# Reshaping a minibinder for a Crp/Fnr family regulator

The target, a Crp/Fnr family transcriptional regulator from Burkholderiales: MSTPAGNRSAPPPTERRSAAKAVPAGALLKSLPLFKALDEASLGRLAAATHRRVLARGERVFSRGDDPEGMYVVVYGQVRLLGRARGGGERLAGVVDAGHSFGEPIMFLERPALVDAEAATDALVLQLPKEAVFAEIERNPRFARRLIAGLSSRLEALVQQQERQDRGGGQARVVDYLLRQGGSTAGVPFTLPAAKAAVAAHLRLTPEHFSRLLHELAAEELLRIDGRRITLLQPLRLAALRH

The starting binder, 71 residues long: MEELIEEVKRAKEEFRKVAEKKGMTPQSRALLKLFDALIEYIKEGPDPNSARGVFAVLQFFAEQLIKEMQQ

The site is a mostly helical surface where the target's hydrophobic Phe108, Phe134, Ile137, Ile148 and Leu151 lie alongside the charged Glu110, Arg111, Glu138 and Arg145. The binder covers it with helices 2 and 3. Every residue numbered above 100 here is the target's, and the rest are the binder's.

All structures and binding outcomes here come from computation, and none from experiment. Each step mutates the parent, the best design so far, and is compared with it.

## 1. Positions 61 and 65

What does p.Phe61Trp/p.Leu65Met do on helix 3? The pair scores above the starting design and becomes the parent. Trp61 keeps the phenylalanine's contacts with the target's Pro105, Phe108 and Leu109, while Met65 rests against Phe108, which leucine only grazed. Elsewhere, Val57 gains Leu155 and Tyr41 loses its packing on Arg145. A broader ring and a flexible neighbor may cover this hydrophobic patch more fully.

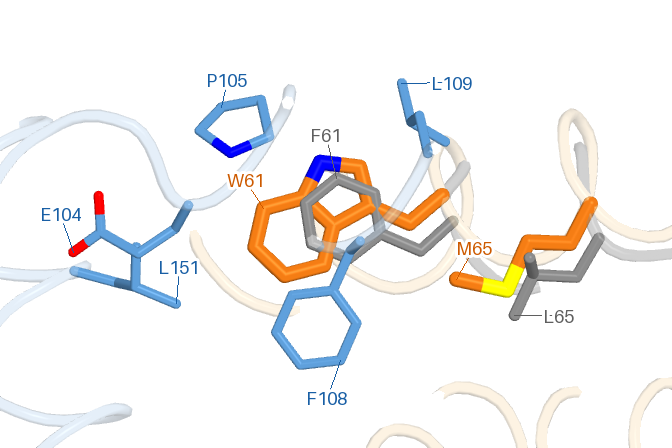
p.Phe61Trp/p.Leu65Met near Pro105, Phe108 and Leu109, with old side chains gray, new ones orange and target residues blue. Only one of the repeated predictions is pictured each time, with dashes for its possible hydrogen bonds; the discussion ignores those that don't recur across predictions.

## 2. Positions 30 and 37

Can two alanines of helix 2 turn polar, as in p.Ala30Asp/p.Ala37Asn? The variant scores far below the parent and cannot be placed reliably on the target. Ala30 sits against Phe108, Phe134 and Ile137, and Ala37 against Ala144 and Arg145. Burying aspartate's charge among hydrophobic groups is probably costly, though asparagine may contribute.

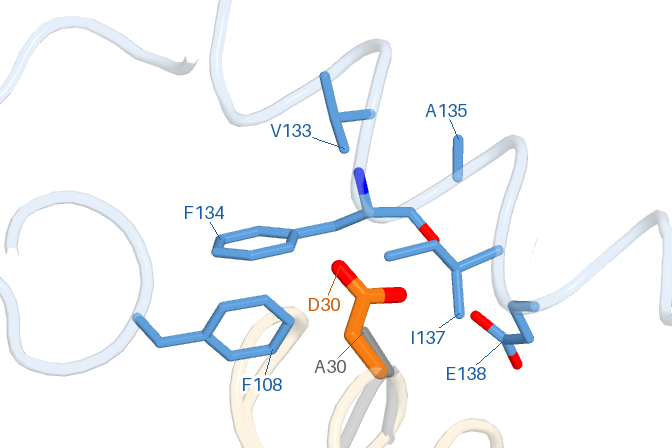
p.Ala30Asp, laid onto the parent's pose, beside Phe108, Phe134 and Ile137.

## 3. Positions 41 and 54

How does p.Tyr41His/p.Val54Phe fare? It is predicted to be very harmful. Tyr41 lies across Ile148, Ala149 and Ser152, whereas the smaller histidine just brushes Arg145. Phe54 retains valine's contacts with Ile148 and Leu151 but loses Ser152. New contacts from Ala37 to Ile148 and Glu40 to Arg145 apparently cannot compensate.

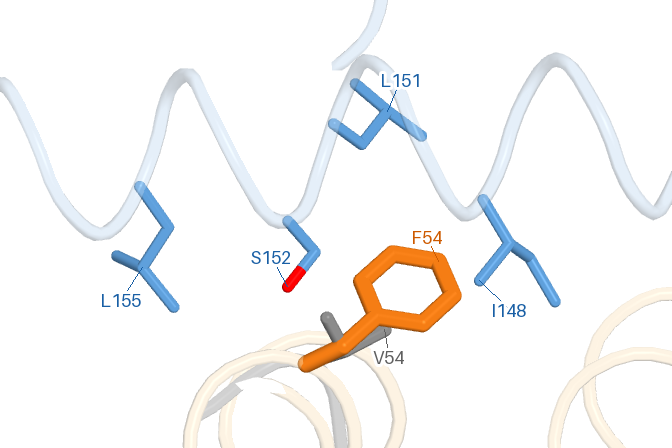
p.Val54Phe with Ile148, Leu151, Ser152 and Leu155.

## 4. Positions 34 and 68

What follows from adding two rings with p.Leu34Phe/p.Glu68Phe? The design scores well below the parent, and its binding position becomes uncertain. Leu34 nestles among Phe108, Ile137, Ala144, Leu147 and Ile148, where a rigid ring may fit poorly. Phenylalanine at 68 also cannot replace glutamate's salt bridge to Arg111.

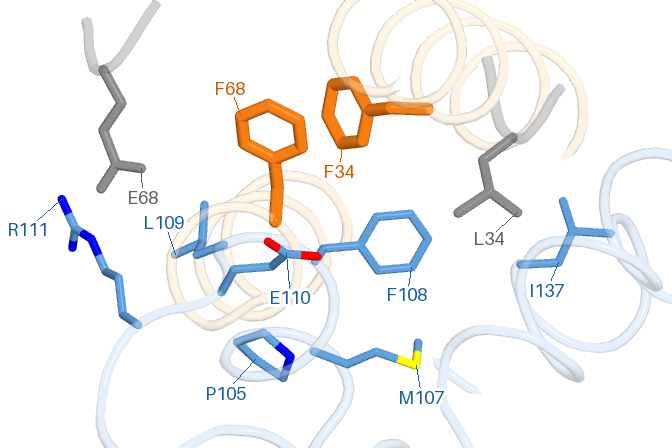
p.Leu34Phe/p.Glu68Phe, overlaid on the parent's pose, with Phe108, Arg111 and Ile137.

## 5. Positions 30 and 40

Does the extra hydrophobic surface of p.Ala30Phe/p.Glu40Leu suit the site? The prediction is that it is strongly harmful, with no dependable bound arrangement. Glu40 has only a marginal contact with Arg145 to lose. Crowding at position 30 is the likelier cause, since a whole ring replaces a methyl group already touching three target residues.

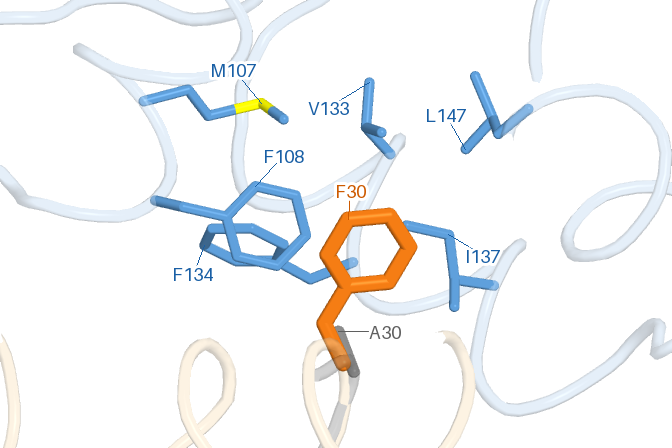
p.Ala30Phe, placed in the parent's pose, among Phe108, Phe134 and Ile137.

## 6. Positions 38 and 44

What comes of p.Leu38Ala/p.Glu44Ile? This variant scores far below the parent. Alanine hardly reaches Ile148, against which Leu38 packs, and Ile44 finds no lasting partner in place of glutamate's salt bridge to Arg145. Tyr41 also loses Ala149, and Val54 loses Leu151, suggesting that this end of the interface loosens.

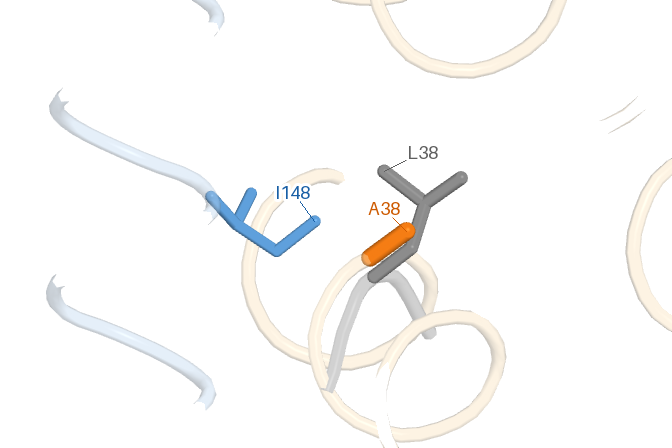
p.Leu38Ala next to Ile148.

## 7. Positions 58 and 61

How do the two phenylalanines of p.Leu58Phe/p.Trp61Phe compare? Together they are predicted to be very harmful. Phe58 packs against Ile148 and Leu151, where leucine only skimmed Ile148, and Phe61 keeps tryptophan's three partners. However, Leu34 loses Ile148. The new ring may displace helix 2, or the smaller ring at 61 may cover too little; the contacts do not settle it.

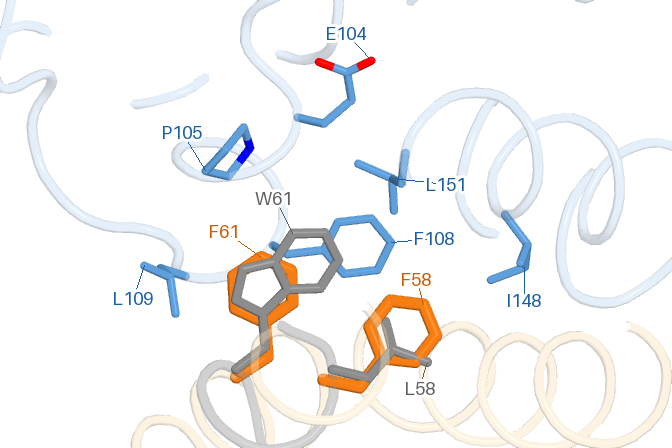
p.Leu58Phe/p.Trp61Phe with Pro105, Phe108, Leu109, Ile148 and Leu151.

## 8. Positions 29 and 30

What is the effect of p.Arg29Leu/p.Ala30Val? It scores a long way below the parent, leaving no trustworthy model of the complex. Leucine cannot form Arg29's salt bridge to Glu138. Valine adds only two methyl groups at 30, but its branching close to the backbone may be too much beside Phe134 and Ile137.

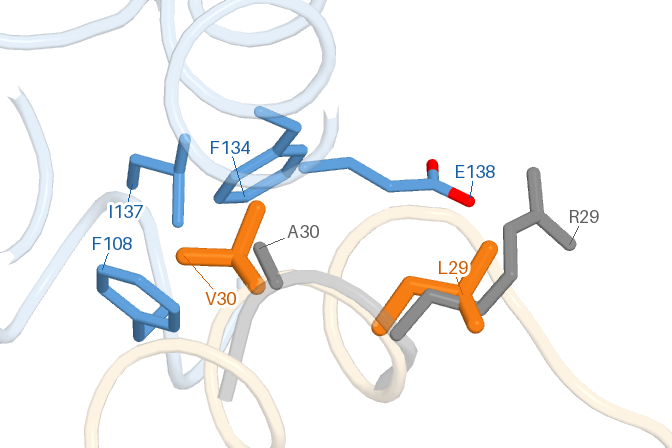
p.Arg29Leu/p.Ala30Val, superposed on the parent's pose, near Phe134, Ile137 and Glu138.

## 9. Positions 34 and 65

Where does p.Leu34Lys/p.Met65Pro leave the binder? It is predicted to be severely harmful, and no convincing placement emerges. Lysine would bring a charge into Leu34's hydrophobic pocket. Proline removes the methionine that touches Phe108 and, lacking a backbone amide hydrogen, may distort helix 3. Either could be enough.

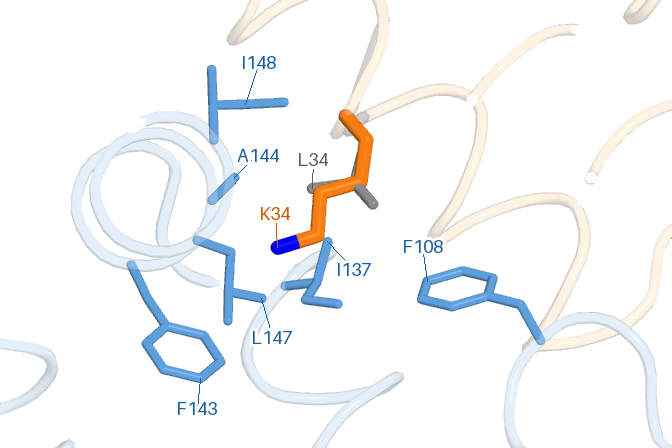
p.Leu34Lys, set in the parent's pose, with Phe108, Ile137, Leu147 and Ile148.

## 10. Positions 34 and 68

What about the larger aromatics of p.Leu34Trp/p.Glu68Tyr? They score far below the parent, again without a reliable position on the target. Tryptophan probably overfills the space that leucine occupies between Phe108 and Ile148. As in step 4, the charge pairing with Arg111 is removed too, so the two effects cannot be separated.

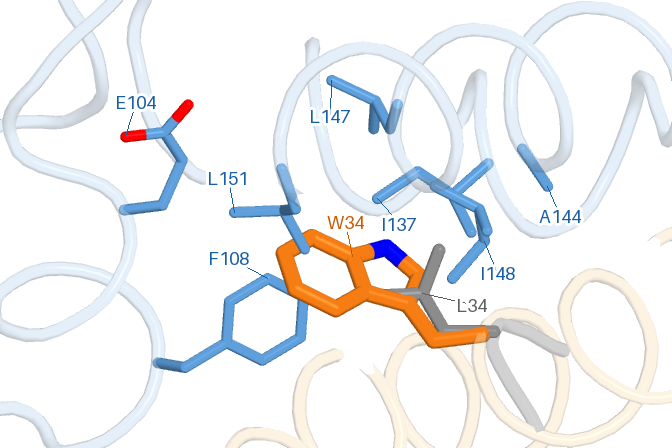
p.Leu34Trp, laid onto the parent's pose, amid Phe108, Ile137, Leu147 and Ile148.

## 11. Positions 41 and 50

How does the site respond to p.Tyr41Asp/p.Ser50Thr? The mutations are predicted to be highly harmful. Asp41 forms a salt bridge with Arg145 and keeps Ile148, but gives up Ala149 and Ser152. Thr50 packs against Ser152 and Glu156, where serine only grazed Ser152. These gains seem not to replace the tyrosine's broad face, which histidine also fails to match in step 3.

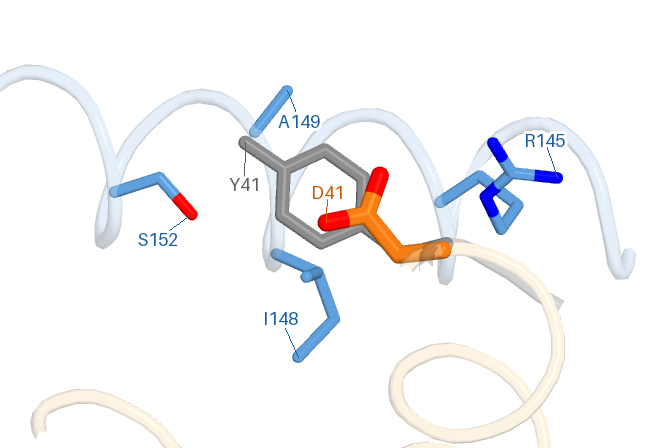
p.Tyr41Asp with Arg145, Ile148, Ala149 and Ser152.

## 12. Positions 30 and 33

What happens with p.Ala30Pro/p.Lys33Tyr? The result scores far below the parent. Neither new residue holds a stable contact, so Ala30's hydrophobic packing and Lys33's contacts with Ile137 and Glu138 disappear. Pro26 also loses Phe134, Arg29 its packing on Glu138, and Glu68 its bridge to Arg111. Proline may deform helix 2, although tyrosine's bulk could also shift the binder.

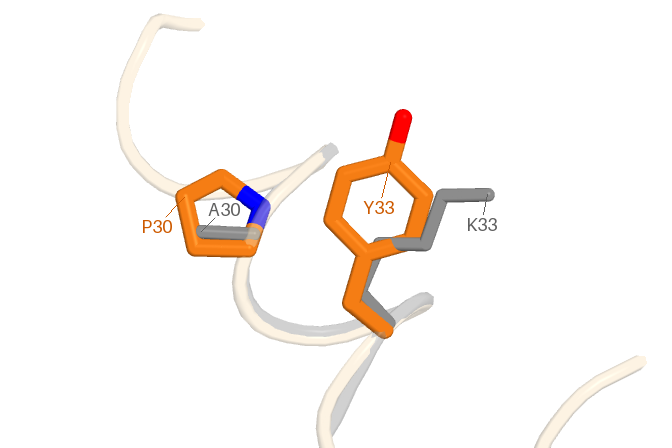
p.Ala30Pro/p.Lys33Tyr, with the parent laid onto the new pose and no target residue near enough to draw.

## 13. Positions 34 and 41

Can tyrosine change places through p.Leu34Tyr/p.Tyr41Met? The move is predicted to be very harmful, and the binder's placement is unresolved. Tyr34 would push a ring and a hydroxyl into leucine's nonpolar pocket, while Met41 removes the ring lying over Ile148 and Ser152. All four replacements at 34 fare badly, consistent with a close fit for leucine, though none is tested alone.

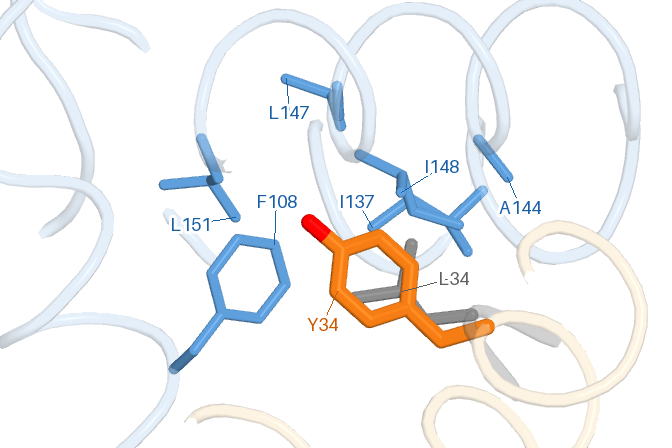
p.Leu34Tyr beside Phe108, Ile137, Ala144 and Ile148.

## 14. Positions 25 and 27

What do the positive charges of p.Thr25Arg/p.Gln27Arg bring? The variant scores above the parent and replaces it. In the loop before helix 2, Thr25 has no lasting contact, whereas Arg25 forms a salt bridge with Glu110. Arg27 keeps glutamine's packing on Glu110 and Phe134, adding its own bridge to Glu110 and hydrogen bonds to the backbone of Phe108 and Leu109. Tyr41 also regains Arg145. Arginine's long, charged side chain seems well suited to this cluster of oxygen atoms.

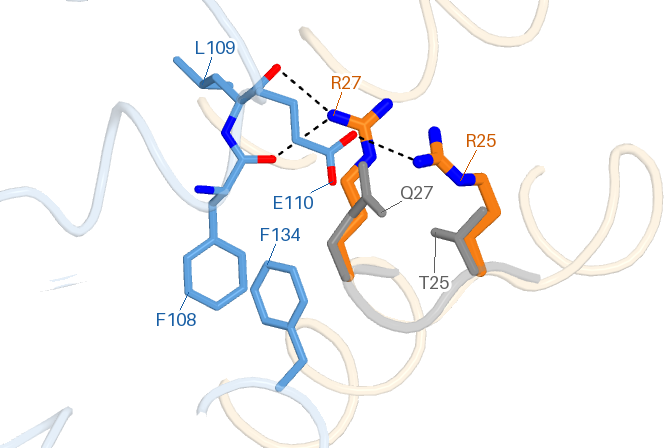
p.Thr25Arg/p.Gln27Arg with Phe108, Leu109, Glu110 and Phe134.

## 15. Positions 25 and 65

What if p.Arg25Thr/p.Met65Leu restores two original residues? This is predicted to be harmless, scoring about level with the parent, which is retained. Position 25 loses its bridge to Glu110, Leu65 touches Leu109 in place of methionine's Phe108, and Arg27 gains packing on Phe108. This suggests that Trp61 and Arg27 supply most of the earlier gains, unless the two reversions offset each other.

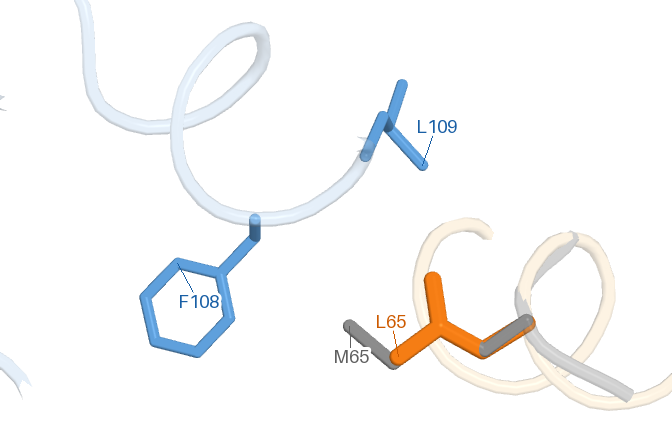
p.Arg25Thr/p.Met65Leu, showing position 65 near Phe108 and Leu109, with the parent laid onto the new pose.

## The resulting design

The best design, from step 14, carries p.Thr25Arg/p.Gln27Arg/p.Phe61Trp/p.Leu65Met. It scores far above the start, and its interface is predicted with confidence.

Its sequence: MEELIEEVKRAKEEFRKVAEKKGMRPRSRALLKLFDALIEYIKEGPDPNSARGVFAVLQFWAEQMIKEMQQ

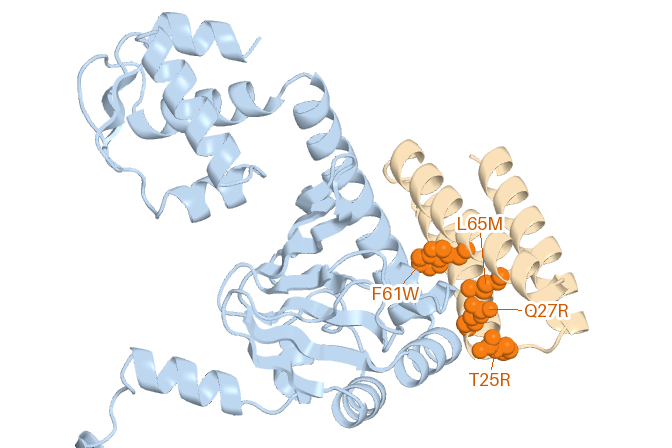
The final complex, with the target pale blue, the binder pale orange and side chains that differ from the start as orange spheres.

## What this target wants

The predictions favor a closely fitted hydrophobic center: tiny Ala30 against Phe108, Phe134 and Ile137, Leu34 in the adjoining pocket, and Leu38 and Val54 on Ile148. Broad rings suit either side, with Trp61 over Pro105, Phe108 and Leu109, and Tyr41 over Ile148 and hydrogen-bonded to Ser152.

Around that center, they favor complementary charges: Arg27 for Glu110 and the nearby backbone, Arg29 for Glu138, Glu44 for Arg145, and Glu68 for Arg111. Positions 25 and 65 appear more permissive.

They disfavor anything larger than alanine at 30, rings or charge at 34, loss of the ring's reach at 41, and proline in the contacting helices. Added rings at 54 and 58 also look risky. Because every step pairs two mutations, each of these preferences remains an inference.